User: The target is an HTH gntR-type domain-containing protein from Dactylosporangium.

Target sequence: MPADNNGDDRPEWERVAAGLRARIKAGQPGDRLPSIAELGAEYGVGATTVKMAISHLRATGEVRTRRGMGTFIPSGPADAAGD

Starting binder: PSPEEEVEMAERAFKRMAEEAVAEVPGKSKAEIRAILKRLIRKLSRLLKRVKEKVKHSAKLKEILFDAYLDAIMAFRHKAKVIYEAEQAQ

A model of the two together, with the target as the first chain:
């Protein structure tokens, strides 16, 4: 496995995803995440890296994206009754 | 097809390609899964290039297209990891 367990040699998008996961846990269902540009500035990474992190979190179900409206913390119990 | 329809078709194709790649994962080593991912990325990238040319004048459609491309890659990575780890636990 390339870059496996060399300290913090995780791909940049994985570090961003981990940081976003922590703030999602601290946030509220329905909260909107900052924009791609804002997250890029915050983490010191390019837009593609942020998009990869968000796509990963979308694949795991930790965020939902609404076209043209942004990325949100799922409102599981309140929104979908435990989908 | 309209530019919007081209993107919708590409989105479905990206998803189907990722699903087909996931179907190859059971029983595979990590090295073999990396090879499957490389082939998936090559297929996705070829389709992305063709559709991007057809919608080149719409920044919005290009963004939607690229996001769908990334989603296919990340869906594969997640599902492959889940399958691999489940097999290791048996």
């Amino acid at each position: 496995m390339p870059a496996d367990n060399n300290g913090d040699d995780r791909p940049e998008w994985e570090r961003v995803a981990a940081g976003l996961r922590a703030r999602i846990k601290a946030g509220q269902p329905g909260d909107r995440l900052p924009s791609i540009a804002e997250l890029g500035a915050e983490y010191g990474v390019g837009a593609t890296t942020v998009k990869m992190a968000i796509s990963h979190l979308r694949a795991t179900g930790e965020v939902r994206t609404r076209r043209g409206m942004g990325t949100f913390i799922p409102s599981g119990p309140a929104d979908a009754a435990g989908d | 097809p309209s530019p919007e329809e081209e993107v919708e078709m590409a989105e479905r194709a990206f998803k189907r390609m990722a699903e087909e790649a996931v179907a190859e994962v059971p029983g595979k080593s990590k090295a073999e899964i990396r090879a499957i991912l490389k082939r998936l990325i090559r297929k996705l990238s070829r389709l992305l290039k063709r559709v991007k040319e057809k919608v080149k004048h719409s920044a919005k459609l290009k963004e939607i297209l690229f996001d769908a491309y990334l989603d296919a890659i990340m869906a594969f990575r997640h599902k492959a990891k889940v399958i691999y780890e489940a097999e290791q636990a048996q």

All structures and outcomes here are computed rather than measured, so real binding may differ.

Is the binder's M74I variant an improvement over the starting design, our reference?

Expert: No, it's predicted to be a step backward. M74, on the binder's third helix, nestles against the target's W13, M52, S55 and H56. With isoleucine, the binder has no reliable placement. Both side chains are hydrophobic, but isoleucine is shorter and branches near the backbone, so it probably fills this site less well.

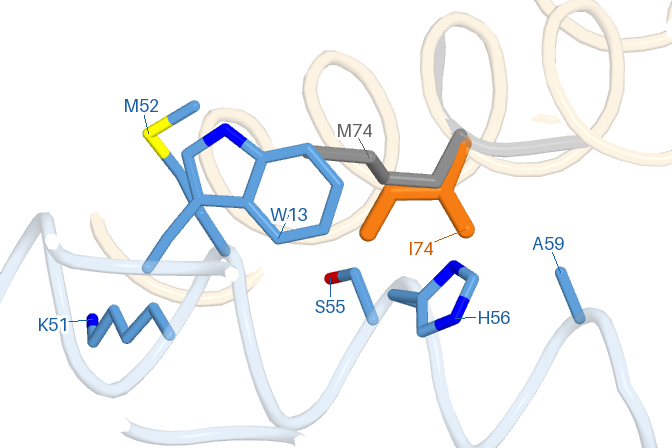
M74I overlaid on the reference pose, with the old side chain gray, the new one orange and target residues including W13, M52 and H56 blue. Throughout, dashed lines are the polar contacts of just the one model drawn; the text goes by what most predictions agree on, which may be fewer bonds.

User: Where does the F66T variant land relative to the reference?

Expert: Far below it, in the predictions. F66, also on helix 3, rests its ring against the target's T48, and with threonine there is no dependable binding arrangement. A small, polar side chain likely cannot replace that broad nonpolar surface.

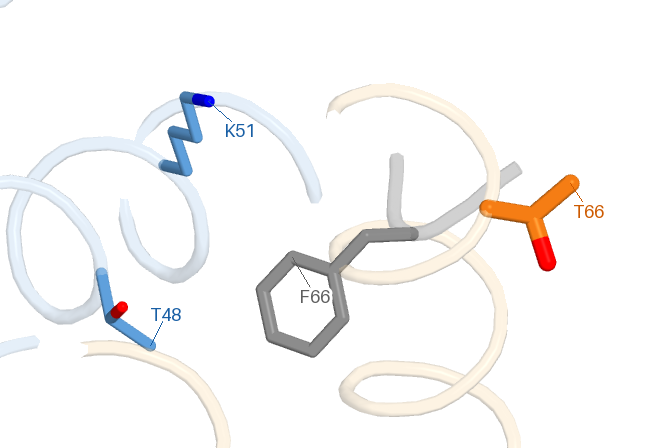
F66T beside the target's T48 and K51.

User: Can you tell me whether R34E with R50E damages the interface?

Expert: Yes, predicted binding suffers badly. Both arginines lie on helix 2 without lasting target contacts, yet the variant's placement becomes uncertain. The contacts don't explain this, and the effects of the two charge reversals can't be separated.

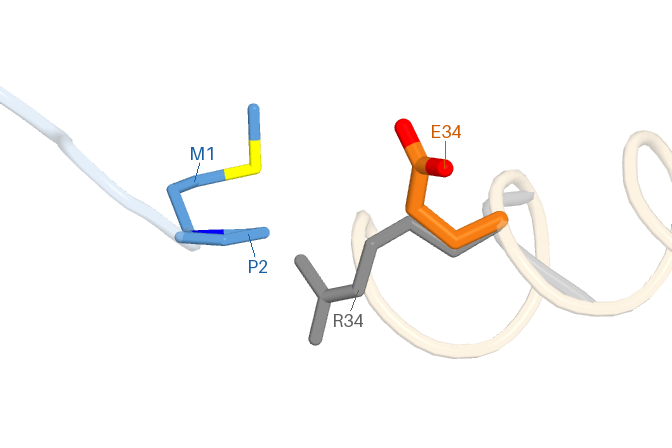
R34E overlaid on the reference pose, with the target's M1 and P2.

User: Does L70N improve on the reference?

Expert: No, it's expected to be a big step backward. L70 sits midway along helix 3, against the target's K51 and M52, and the asparagine variant finds no convincing fit. Leucine suits methionine and the hydrocarbon stem of lysine, whereas a polar amide would probably be buried without good hydrogen-bond partners.

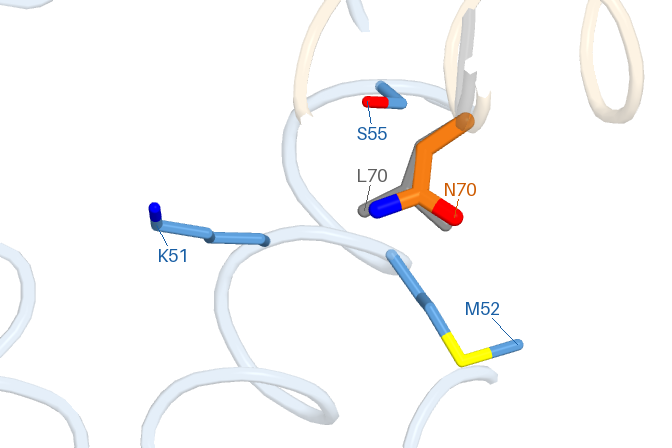
L70N overlaid on the reference pose, near the target's K51, M52 and S55.

User: Where does L70A with H78F land?

Expert: Far below the reference, as modelled. In the reference, L70 covers the target's K51 and M52, while H78, further along the helix, lies against its A59 and T60. The variant can't be placed with confidence. Alanine may leave a gap, which would fit a need for nonpolar bulk at 70, but the loss of histidine's polar ring could also matter.

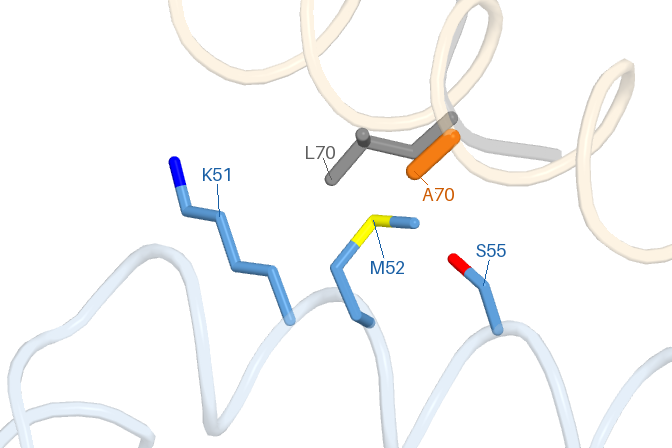
L70A with the target's K51, M52 and S55.

User: Does K62A with E63D harm the interface?

Expert: No, predicted binding benefits, and this variant becomes the reference. Both positions are early in helix 3. Position 62 has no regular target contact as lysine or alanine, and D63 keeps the salt bridge that E63 makes with the target's K51. The shorter acid may hold that bridge more neatly, or removing a nearby positive charge may help, but neither mutation can be credited alone.

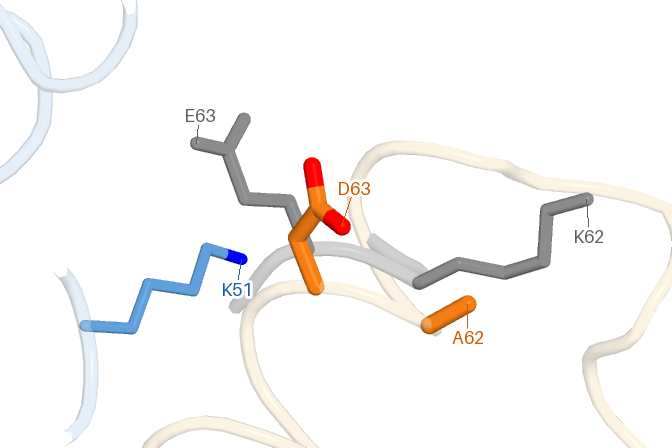
E63D and K62A with the target's K51.

User: Is I64W with F66N an improvement over this reference?

Expert: No, the prediction is much worse. On helix 3, I64 only grazes the target's loop residue R67, and tryptophan lies more fully against it. However, N66 loses the contact that F66 has with the target's T48. Together with F66T, this suggests that a small polar residue at 66 is costly, though W64 may share the blame.

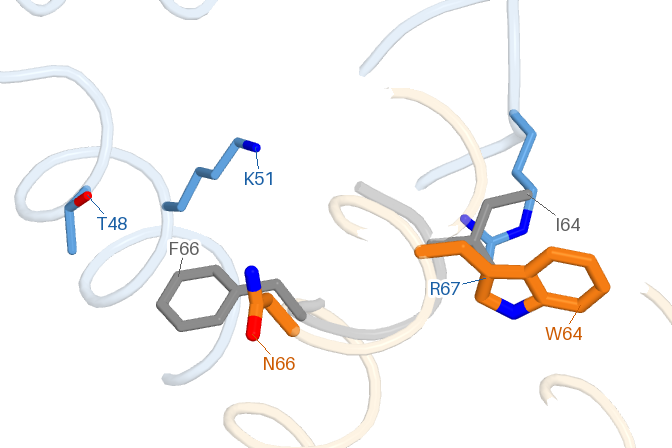
F66N and I64W with the target's T48, K51 and R67.

User: Where does K60S land relative to the reference?

Expert: Its predicted binding falls far below. Position 60, near the start of helix 3, makes no persistent target contact as either lysine or serine, so the contacts give no explanation. Serine favors helices less than lysine does, which might unsettle this end of the binding helix.

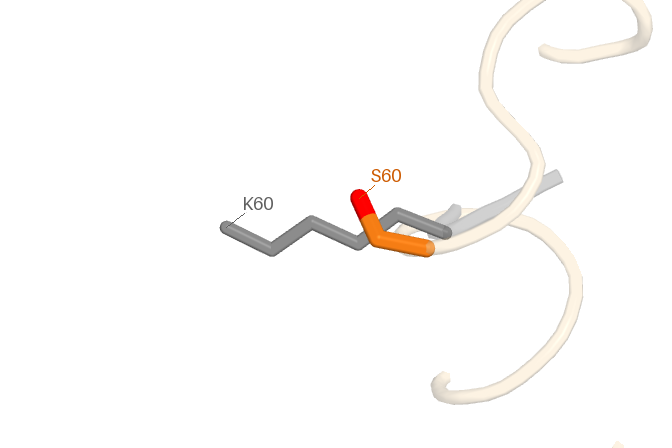
K60S, with no target residue close enough to be drawn.

User: Would I64D with M74Y damage the interface?

Expert: Yes, binding is expected to suffer greatly. In the reference, I64 brushes the target's R67 and M74 fills the site around its W13, M52, S55 and H56. The variant has no trustworthy placement, so there is no evidence that D64 pairs with R67. Tyrosine's hydroxyl may be hard to accommodate, or aspartate may weaken the helix; this pair doesn't distinguish them.

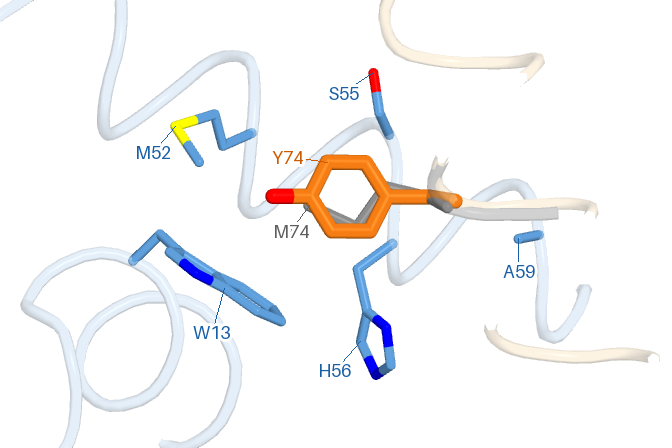
M74Y among the target's W13, M52, S55, H56 and A59.

User: Is the D71W variant an improvement?

Expert: No, it's a large predicted setback. D71, in the middle of helix 3, hydrogen-bonds to the target's S55 and forms a salt bridge with its R58. With tryptophan, the binder's position is unresolved. A bulky, neutral ring cannot make that salt bridge and probably crowds a spot suited to a small acid.

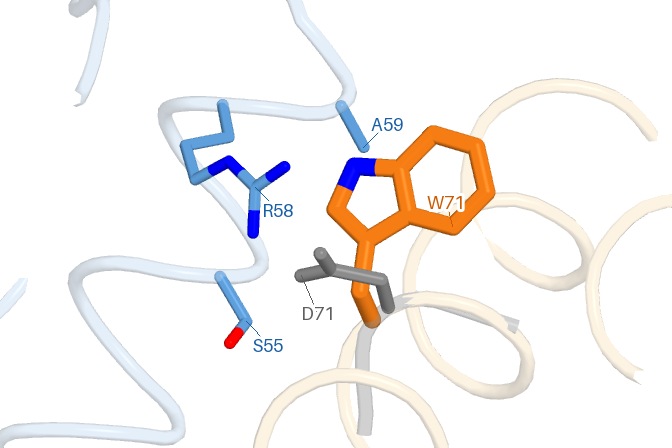
D71W beside the target's S55, R58 and A59.

User: Where does L70P with R77G fall against the reference?

Expert: Far below it, by prediction. L70 normally meets the target's K51 and M52, while R77 leans on its W13 and forms a salt bridge with its E14. No reliable complex emerges for the variant. Besides removing those side chains, the mutations put a helix-breaking proline and a flexible glycine into helix 3, and either could disrupt the binding face.

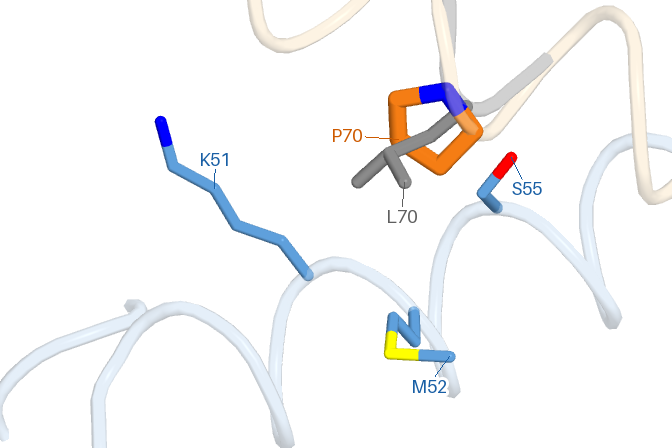
L70P overlaid on the reference pose, with the target's K51, M52 and S55.

User: Can you tell me whether A59K damages the interface?

Expert: Yes, modelled binding suffers severely. The binder's A59, at the beginning of helix 3, has no consistent target contact, yet lysine there leaves the docking uncertain. No lost contact accounts for this. One possibility is that extra positive charge is unfavorable for a helix approaching the target's K51, R58 and R67.

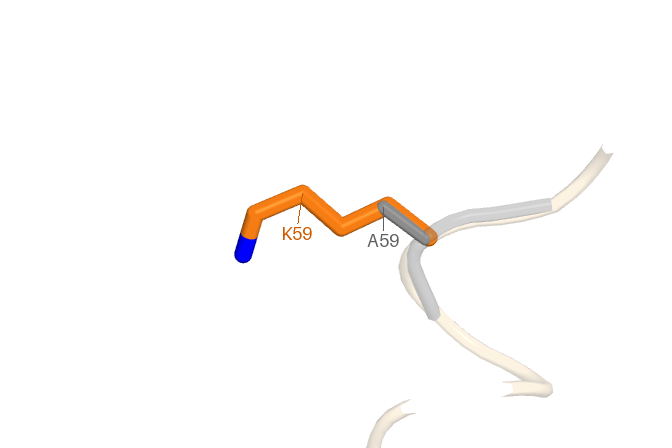
A59K overlaid on the reference pose, with no target residue close enough to be drawn.

User: Does H57G improve on the reference?

Expert: No, it's predicted to be a step backward. The binder's H57 lies in the loop leading into helix 3, and neither it nor glycine keeps contact with the target. The cause is unclear, though glycine may loosen the loop that positions the binding helix.

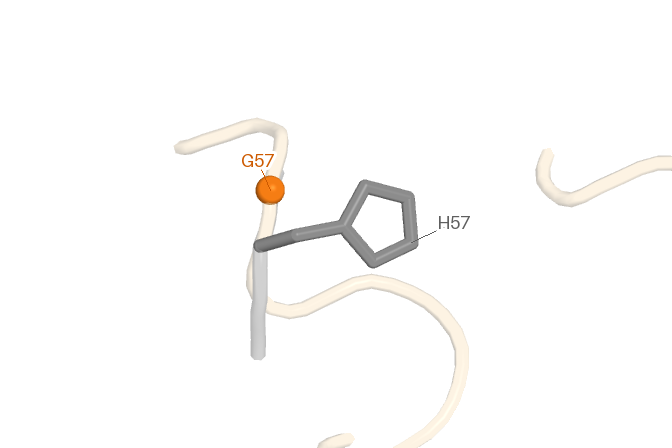
H57G, with no target residue near enough to be shown.

User: Where does R50E with M74F land?

Expert: Above the reference in the predictions, so it takes over that role. Position 50, on helix 2, still has no steady partner on the target. F74 meets the same target residues as methionine: W13, M52, S55 and H56. Elsewhere, the binder's E11 gains a salt bridge with the target's R67, while the binder's R77 loses its bridge to the target's E14.

A flat, nonpolar ring plausibly fills the site beside W13 and H56 better, though the charge reversal at 50 may contribute too. The result also shows that R50E can be tolerated, despite its poor showing alongside R34E.

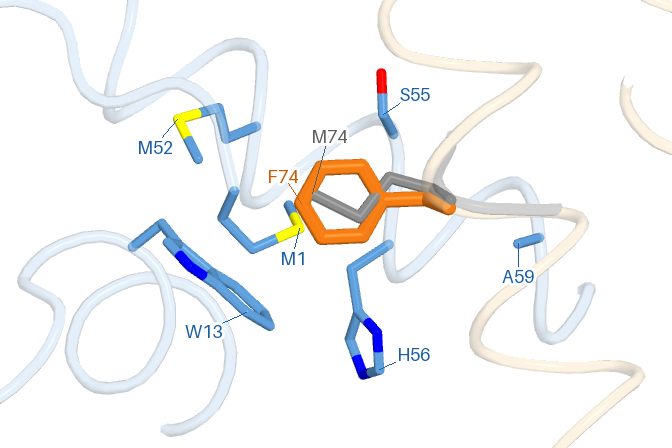
M74F with target residues including W13, M52, S55 and H56.

User: Does D71E with A75I hurt the interface?

Expert: Yes, predicted binding drops sharply. D71 engages the target's S55 and R58, and A75, one helical turn along, just skims its A59. The variant doesn't settle into a credible position. Glutamate keeps the charge but may overreach its partners, while isoleucine may be too bulky for the space by the target's A59. Either could be responsible.

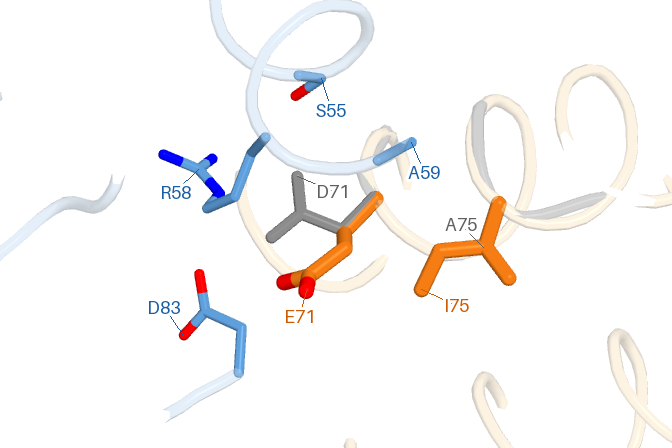
D71E and A75I overlaid on the reference pose, near the target's S55, R58 and A59.

User: Is D63S with F74Y an improvement over the reference?

Expert: No, it's computed to be far worse, and the binder sits differently on the target. S63 lacks the salt bridge from D63 to the target's K51. Y74 touches the target's A59 instead of the site formed by W13, M52, S55 and H56. Both variants with Y74 fare badly, hinting that the hydroxyl is unwelcome, but each carries a second mutation, and here the lost bridge could also explain the shift.

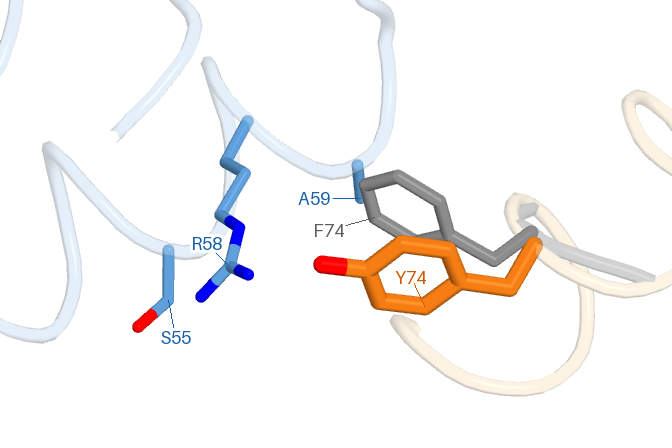
F74Y with the reference binder overlaid on the new pose, near the target's S55, R58 and A59.

User: Where does D67H land relative to the reference?

Expert: Far below it, according to the predictions. D67, on helix 3, lies against the target's K51 and joins D63 in forming salt bridges with it. With histidine, no binding mode is well supported. That larger, mostly neutral side chain probably can't replace a negative charge beside the lysine.

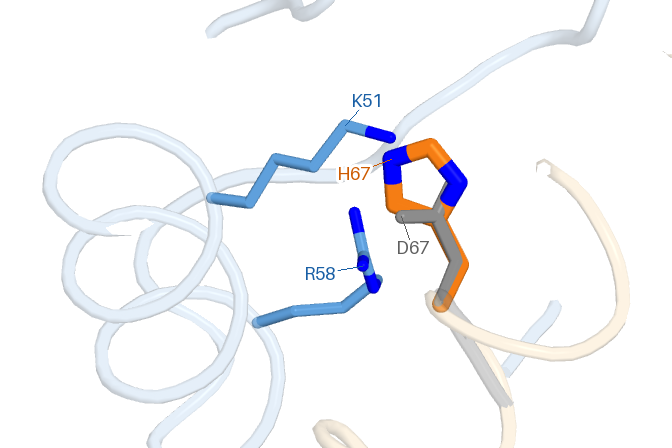
D67H overlaid on the reference pose, with the target's K51 and R58.

User: Would K81E damage the interface?

Expert: No, binding is predicted to benefit, and this variant becomes the reference. Position 81, late in helix 3, has no sustained target contact before or after, and the bridge between the binder's E11 and the target's R67 disappears. The contacts therefore don't explain the gain. Glutamate might better complement the positive charges on this face of the target, or stabilize the helix by pairing with the binder's R77.

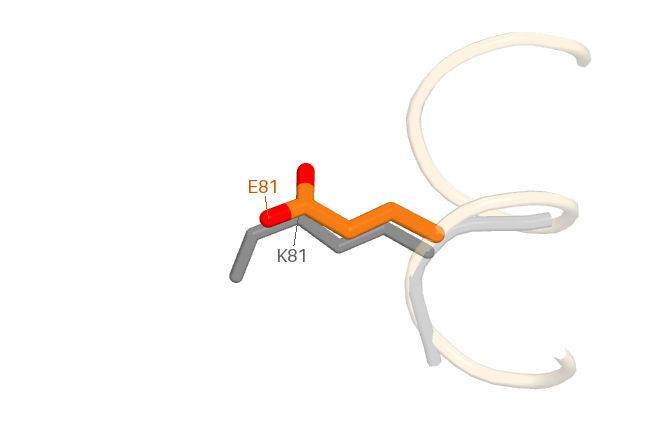
K81E, with no target residue close enough to be drawn.

User: Which design is best overall, and what does this target want from a binder?

Expert: The best design carries R50E, K62A, E63D, M74F and K81E. Its predicted binding is far better than the starting binder's, with a confidently modelled interface.

Final sequence: PSPEEEVEMAERAFKRMAEEAVAEVPGKSKAEIRAILKRLIRKLSRLLKEVKEKVKHSAKLADILFDAYLDAIFAFRHKAEVIYEAEQAQ

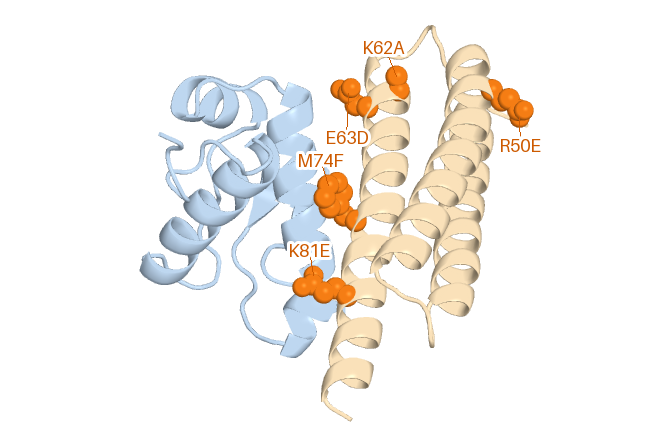
The final complex, with the target pale blue, the binder pale orange and side chains that differ from the start as orange spheres.

The predictions favor an intact helix 3 presenting nonpolar side chains flanked by acids. F66 covers the target's T48 and K51, L70 covers its K51 and M52, and F74 fills the site at its W13, M52, S55 and H56. Positions 66 and 70 appear to need nonpolar bulk, while 74 suits phenylalanine or methionine.

The favored acids are aspartates: D63 and D67 for the target's K51, and D71 for its S55 and R58. At the edges, the binder's I64 meets the target's R67, R77 meets its W13, and H78 meets its A59 and T60. Every predicted improvement also removes a positive charge outside the direct contacts, but that is no general rule, since K60S and the R34E/R50E pair fare badly.

The predictions argue against small or polar residues at 66 and 70, isoleucine at 74, and giving up the acids at 67 and 71. On evidence from paired mutations only, they also discourage serine at 63, tyrosine at 74, added bulk at 71 and 75 together, and proline or glycine within helix 3. Even without direct target contacts, the binder's H57, A59 and K60 appear best left as they are.